Reshaping a nanobody against an EthD family reductase

The target is an EthD family reductase from Alphaproteobacteria: MAVAQLLVYSNPAAGKEAEYNRWYDEQHIPDLLKIPGVVAAQRFTTDGGEWSYVTVYELDTADQAMVMEGIQSRVDTPAMVMSDAIDLETVKMVFCAAASPRQSR

The starting design is a nanobody, numbered sequentially along its chain: QVQLVESGGGLVRTGGSLRLSCAASGSLFKDYFFKWYRQAPGLQREWIATISSRGMIAYASSVEGRFTGSRENEETVYLYLNNLEPEDTAVYYCEVFLVKSRESYWGQGTQVTVSS

Predicted starting complex, target first:
């Protein structure tokens, strides 16, 4: 069960949206799911503004530093293959801790 | 190899703002991460933000919305501290992690003190 989330906002590089979506779905998310603490992921589009996409990662740990270290240690290695189709200049990552119990219908 | 100098700390009142800077001297290879940490007396050091050479930025939940990181240039990053509270009182440290060599370098820290 997820105890926290990591939200990653990003944009495709100009003219590379199809390649960006393919890389994200087929390469990047699978790589992220191998990081200790990352247990699920789903991508969403936005209504515009500064970012066109957001990925929500569900975390089974509250240790945000551990997750960041997992990402940092893997970036640009075979464990996390990066792509020129993502606009890295606009990437924003936000760790979220639960503010309330989960409510559902 | 690489030296880091933090600056911009000081004494501010609750609700105030500060801008911290971290400046590297020495050779940075093209891929690196600047990381901000803080350590209050008697507590463990806390990671608070990361800013990469490629423009990625990440925040710990404890500071999201109040602190903003930015990169001035290849060798200098800022951390804007807004809406400061006494609980933000700490020594703030900057680390640079060099992706290729997997080496880290640390600054000596800059003191931030938030008074009532």
């Amino acid at each position: 069960m997820a105890v926290a989330q990591l939200l990653v906002y990003s944009n495709p590089a100009a003219g590379k949206e199809a390649e960006y979506n393919r890389w994200y779905d087929e390469q990047h998310i699978p790589d992220l799911l191998k990081i200790p603490g990352v247990v699920a992921a789903q991508r969403f589009t936005t209504d515009g503004g500064e970012w066109s996409y957001v990925t929500v990662y569900e975390l089974d740990t509250a240790d945000q530093a551990m997750v960041m270290e997992g990402i940092q240690s893997r970036v640009d290695t075979p464990a996390m293959v990066m792509s020129d189709a993502i606009d890295l200049e606009t990437v924003k990552m936000v760790f979220c801790a639960a503010a309330s119990p989960r409510q559902s219908r | 190899q690489v030296q880091l100098v933090e600056s911009g700390g000081g004494l501010v009142r609750t609700g105030g703002s500060l801008r911290l800077s971290c400046a590297a001297s020495g050779s940075l290879f093209k891929d690196y991460f600047f990381k901000w940490y803080r350590q209050a007396p008697g507590l463990q050091r806390e990671w608070i933000a990361t800013i990469s050479s490629r423009g990625m930025i990440a925040y710990a939940s404890s500071v999201e919305g109040r602190f903003t990181g930015s990169r001035e240039n290849e060798e200098t990053v800022y951390l804007y501290l807004n809406n400061l509270e006494p609980e933000d009182t700490a020594v703030y440290y900057c680390e640079v992690f060099l992706v290729k060599s997997r080496e880290s370098y640390w600054g000596q820290g800059t003191q931030v003190t938030v008074s009532s």

All structures and outcomes here are computed, so every statement about binding is a prediction from a modeled interface, not a measurement.

The nanobody sits across a target helix and a neighboring strand. On the helix, binder F33 rests against Q72, K35 forms a salt bridge with E69, and framework W47 covers Q64, A65 and M68, reaching strand residue F95. In CDR2, binder I57 hydrogen-bonds backbone to backbone with target V91 and M93. Each step makes replacements in the parent sequence, the best design so far.

1. T50L, I57W and R102H come first. Binder T50 touches target M68, I57 pairs with the strand and leans on K92, and R102 hydrogen-bonds to the S73 backbone. The variant scores far below the parent sequence, with no reliable pose. The bulkier CDR2 side chains may crowd the interface, though no replacement is tested alone.

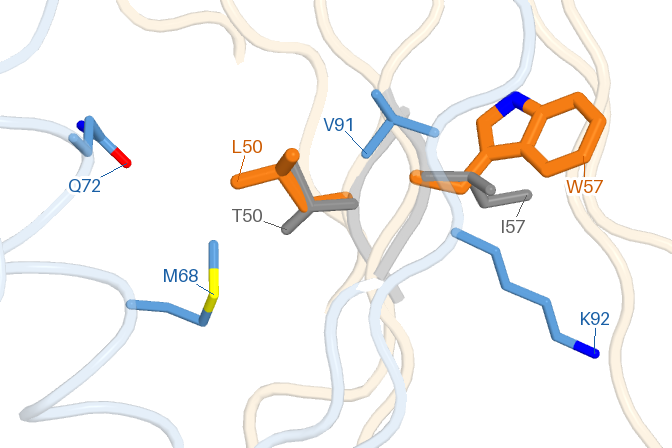
I57W and T50L near target M68, Q72, V91 and K92, with old side chains gray, new ones orange and target residues blue. These views use one predicted model apiece and draw its polar contacts as dashes; the text goes by what most predictions agree on, which may be fewer bonds.

2. Next are R54G, G55Y and R102Y. Binder R54 contacts target D76, L88 and E89, G55 grazes L88, E89 and V91, and R102 holds the S73 backbone. The calculation strongly disfavors the set and finds no convincing placement. Moving a glycine could upset the CDR2 turn.

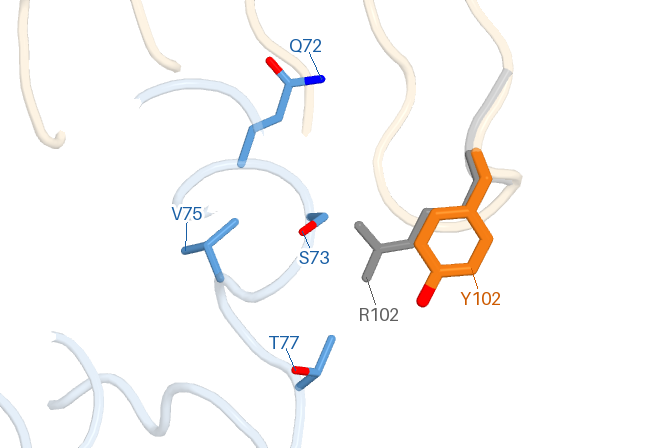
R102Y, overlaid on the earlier pose, with target Q72, S73, V75 and T77.

3. F33M, K35N and I57Y replace residues touching target Q72 and V75, E69 and Q72, and V91 to M93, respectively. The variant scores level with the parent sequence, which stays. Binder M33 and N35 retain only Q72, Y57 pairs only with M93, and S61 gains target C96. The contacts do not explain why these losses cost so little.

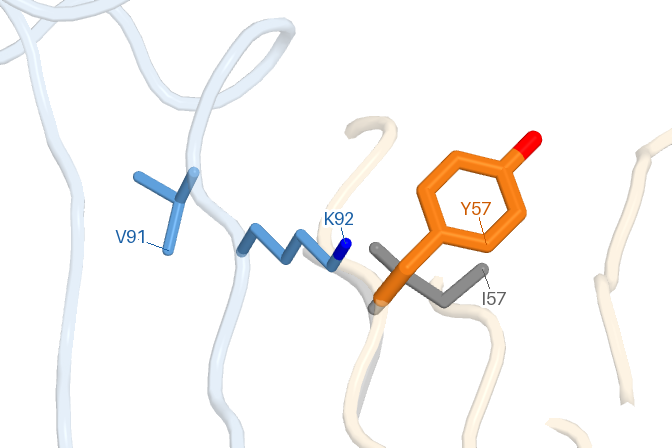
I57Y beside target V91 and K92.

4. F29S, I57R and L98H follow. Of the old residues, only I57 steadily touches the target, at V91, K92 and M93. The trio is predicted to stabilize the complex greatly and is carried forward. Binder R57 keeps both backbone bonds, while S29 and H98 make no lasting contact. Arginine may suit the nearby acidic target residues, or shedding two hydrophobic side chains may help; the credit cannot be divided.

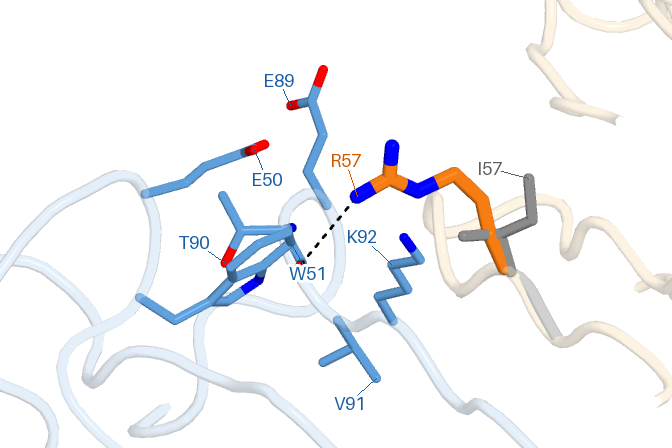
I57R with target E50, W51 and E89 through K92.

5. F97L shrinks a CDR3 residue that lies against target Q72. The result scores above the parent sequence and replaces it. Binder L97 only brushes Q72, and K35 loses its hydrogen bond there, so the contacts offer no clear reason for the gain.

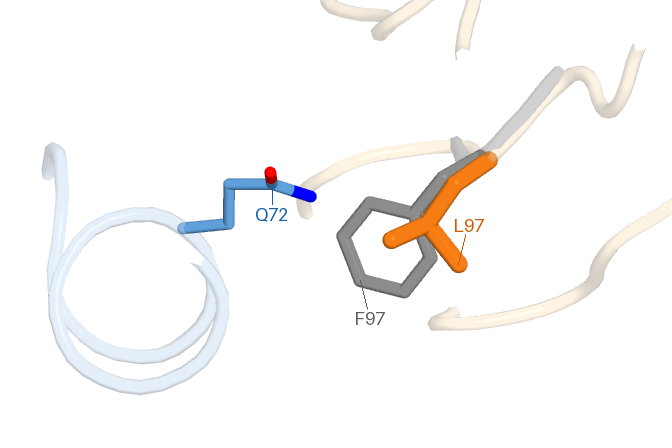
F97L next to target Q72.

6. K35H, T50G and E103K arrive together. Binder K35 contacts target E69 and Q72, T50 touches M68, and E103 has no steady partner. The calculation favors the combination, and all three are kept. Binder H35 hydrogen-bonds to Q72, while G50 and K103 make no steady contact. Binder F33 now reaches M68, L97 settles against Q72, and M56 trades M93 for L88. Trimming position 50 may allow closer packing around the helix.

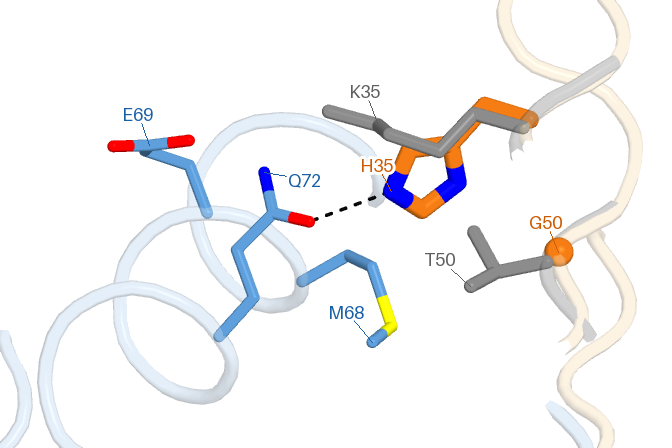
K35H and T50G facing target M68, E69 and Q72.

7. R57Y alters the residue whose backbone pairs with target V91 and M93. It is predicted to destabilize the complex severely, leaving no trustworthy pose. Tyrosine was tolerated in step 3, among different neighbors, so the reliance on arginine may be particular to this parent sequence.

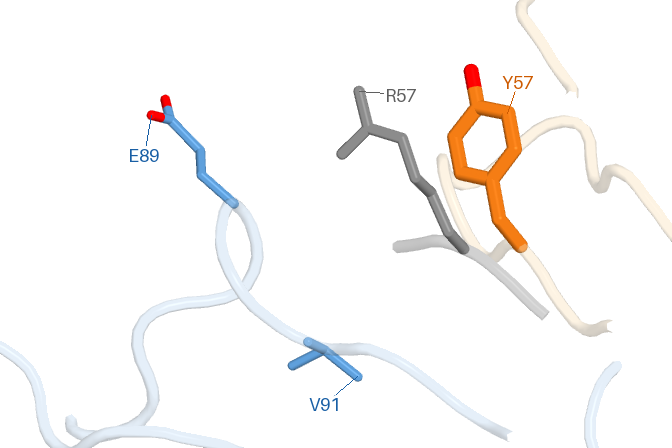
R57Y near target E89 and V91.

8. This step combines F33Q, R54H and R102H. Binder F33 covers target M68, Q72 and V75, R54 now rests on L88, and R102 contacts S73 and forms a salt bridge with E69. The variant scores far lower, and its pose shifts. Binder Q33 hydrogen-bonds to M68 and Q72, H102 bonds to E69, and H54 skims Q72. The new polar contacts apparently cannot offset the loss of links such as binder H35 to Q72 and R57 to V91.

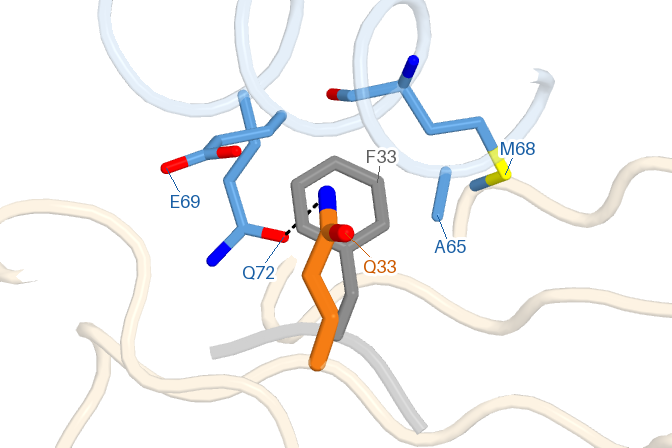
F33Q with target A65, M68, E69 and Q72, the old binder overlaid on the new pose.

9. R54Q, R57G and L97V shorten residues that meet target L88, the strand backbone and Q72, respectively. The set is heavily disfavored, with no dependable pose. Glycine might loosen the strand pairing, although either other replacement could contribute.

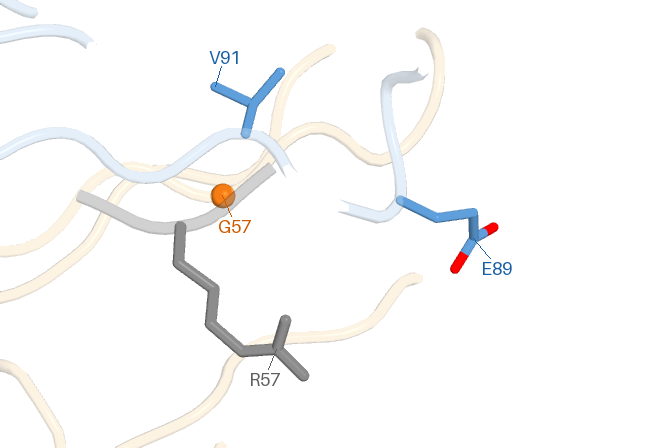
R57G alongside target E89 and V91.

10. F33M, now alone, removes the ring lying over target M68, Q72 and V75. The score falls far below the parent sequence. Binder M33 touches M68, E69 and Q72 but misses V75. Binder H35 switches from Q72 to E69, W47 loses M68, and R57 loses V91. The ring probably helps hold this arrangement, a role it may not have had in step 3, before it reached M68.

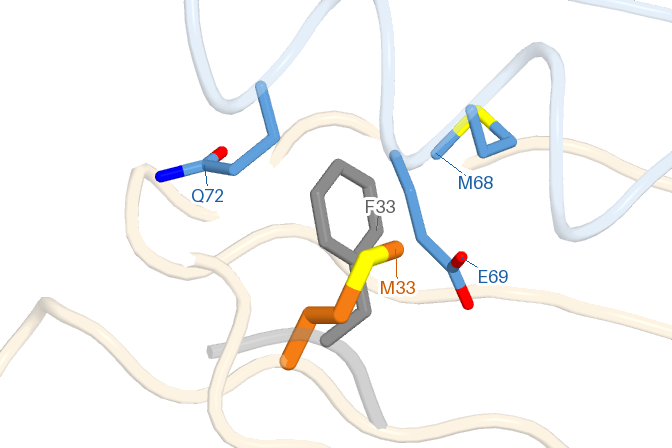
F33M with target M68, E69 and Q72, the old binder overlaid on the new pose.

11. R102K replaces the arginine contacting target E69 and S73. The calculation sees essentially no difference, and the parent sequence stays. Binder K102 has no steady partner, suggesting that the salt bridge adds little or that positive charge nearby is enough.

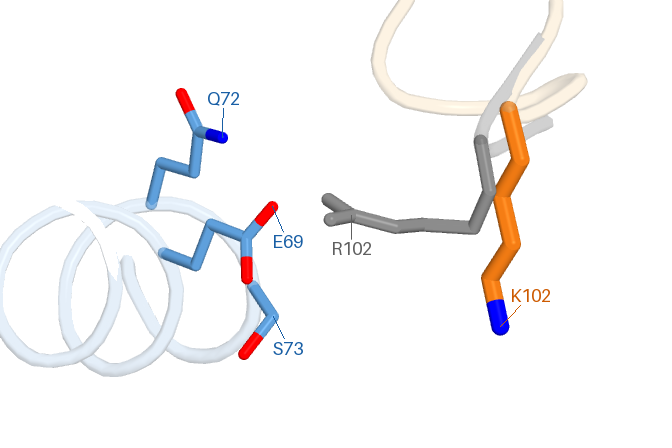
R102K near target E69, Q72 and S73.

12. M56E, R57I and A58Y rewrite the middle of CDR2. Binder M56 touches target L88 and V91, R57 pairs with the strand, and A58 sits against M68 and M93. A large destabilization is predicted, and the pose is uncertain. An acid among hydrophobic residues, a ring in alanine's space and the missing arginine are all plausible causes.

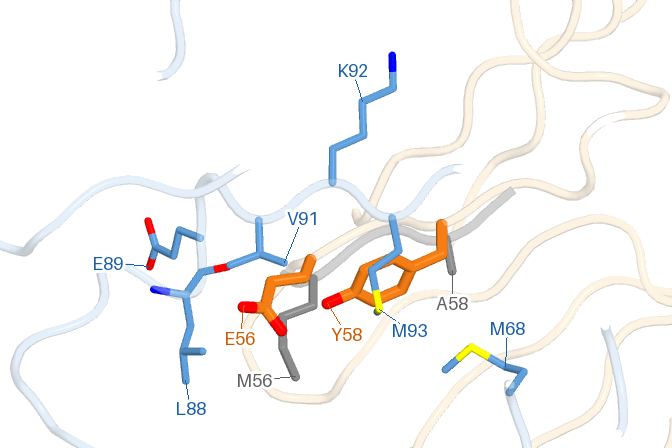
M56E and A58Y, overlaid on the earlier pose, with target M68, L88, E89 and V91 through M93.

13. R57V puts a branched side chain at the pairing with target V91 and M93. It scores far below the parent sequence and yields no credible pose. Valine generally suits strands, so strand preference alone seems insufficient.

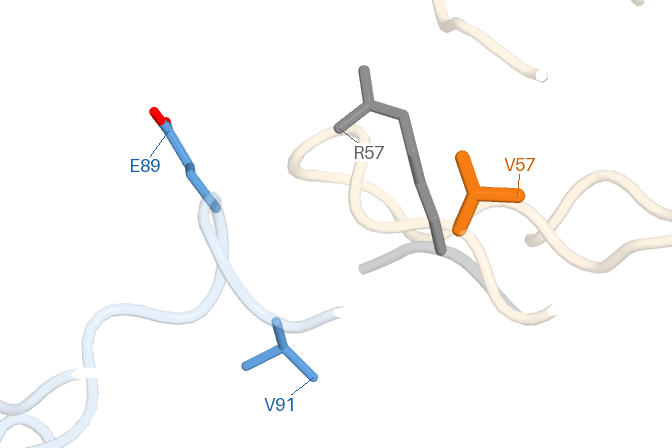
R57V, overlaid on the earlier pose, with target E89 and V91.

14. R57S offers a small polar residue at the same backbone pairing. The calculation strongly disfavors it and cannot place the binder reliably. Aromatic, branched and polar alternatives all fare poorly here, pointing to arginine's charge or reach. Target E89 is nearby, though no steady salt bridge appears.

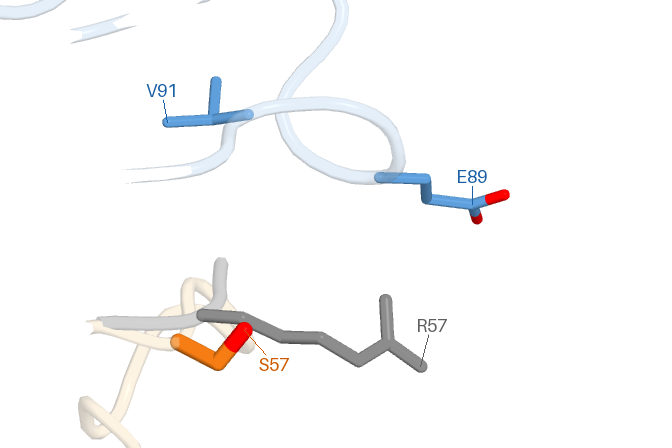
R57S close to target E89 and V91.

15. F33Y, R54K and R57Y change residues meeting the target helix, L88 and the strand backbone, respectively. The variant is predicted to destabilize the complex sharply, without a clear pose. R57Y does that alone, so little can be inferred about the two conservative replacements.

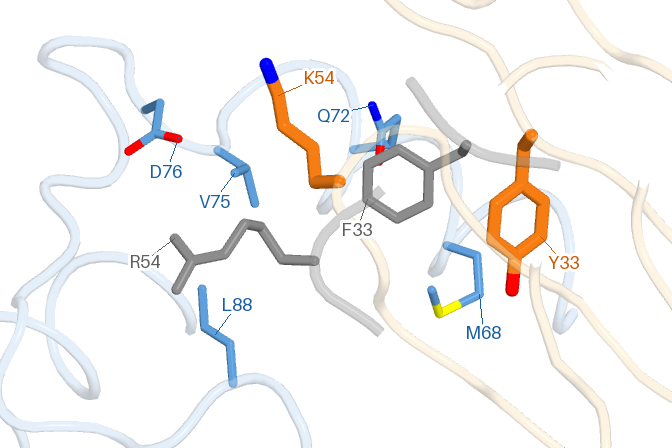
F33Y and R54K with target M68, Q72, V75, D76 and L88.

16. R54M, Y59W and R102N are made together. Binder R54 touches target L88, Y59 lies against K92 and pairs with the M93 and F95 backbone, and R102 contacts E69 and S73. The variant scores far lower, and its placement is unresolved. Tryptophan might disrupt the pairing, or losing two positive charges might matter.

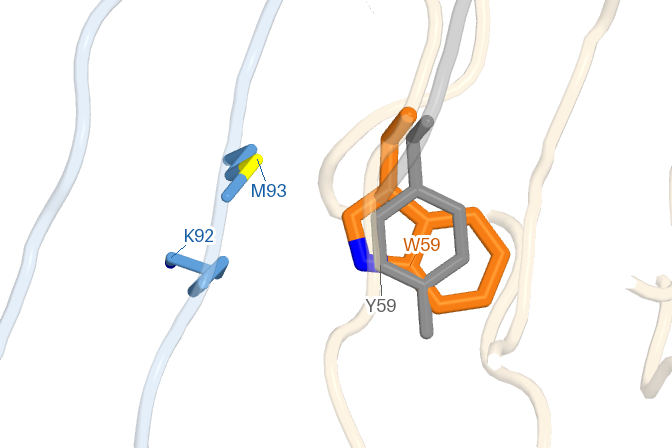
Y59W beside target K92 and M93.

The best design comes from step 6 and scores far above the start, with a confidently predicted interface. It carries F29S, K35H, T50G, I57R, F97L, L98H and E103K: QVQLVESGGGLVRTGGSLRLSCAASGSLSKDYFFHWYRQAPGLQREWIAGISSRGMRAYASSVEGRFTGSRENEETVYLYLNNLEPEDTAVYYCEVLHVKSRKSYWGQGTQVTVSS

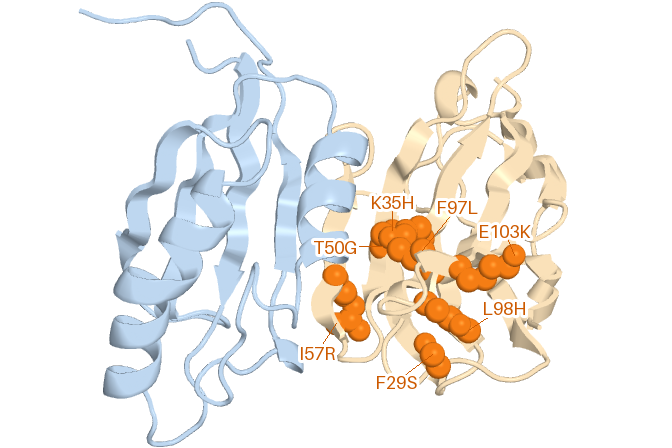
The final complex, with the target pale blue, the binder pale orange and changed side chains as orange spheres.

For this target, the predictions favor a binder that grips both helix and strand. Along the strand, binder R57 and Y59 pair with the backbone of target V91, M93 and F95, flanked by hydrophobic M56 and small A58, while binder E64 forms a salt bridge with target K92. Arginine at 57 is the clearest side-chain preference, even though its steady contacts are through the backbone.

On the helix, the calculations favor binder phenylalanine at 33 over target M68, Q72 and V75, and leucine rather than phenylalanine at 97. Framework W47 packs alongside but is never varied. Histidine at 35 and glycine at 50 are supported only as part of a group, and position 102 accepts arginine or lysine. In this setting, the predictions argue against replacing binder R57 or F33 and, less firmly, against adding bulk or negative charge to CDR2.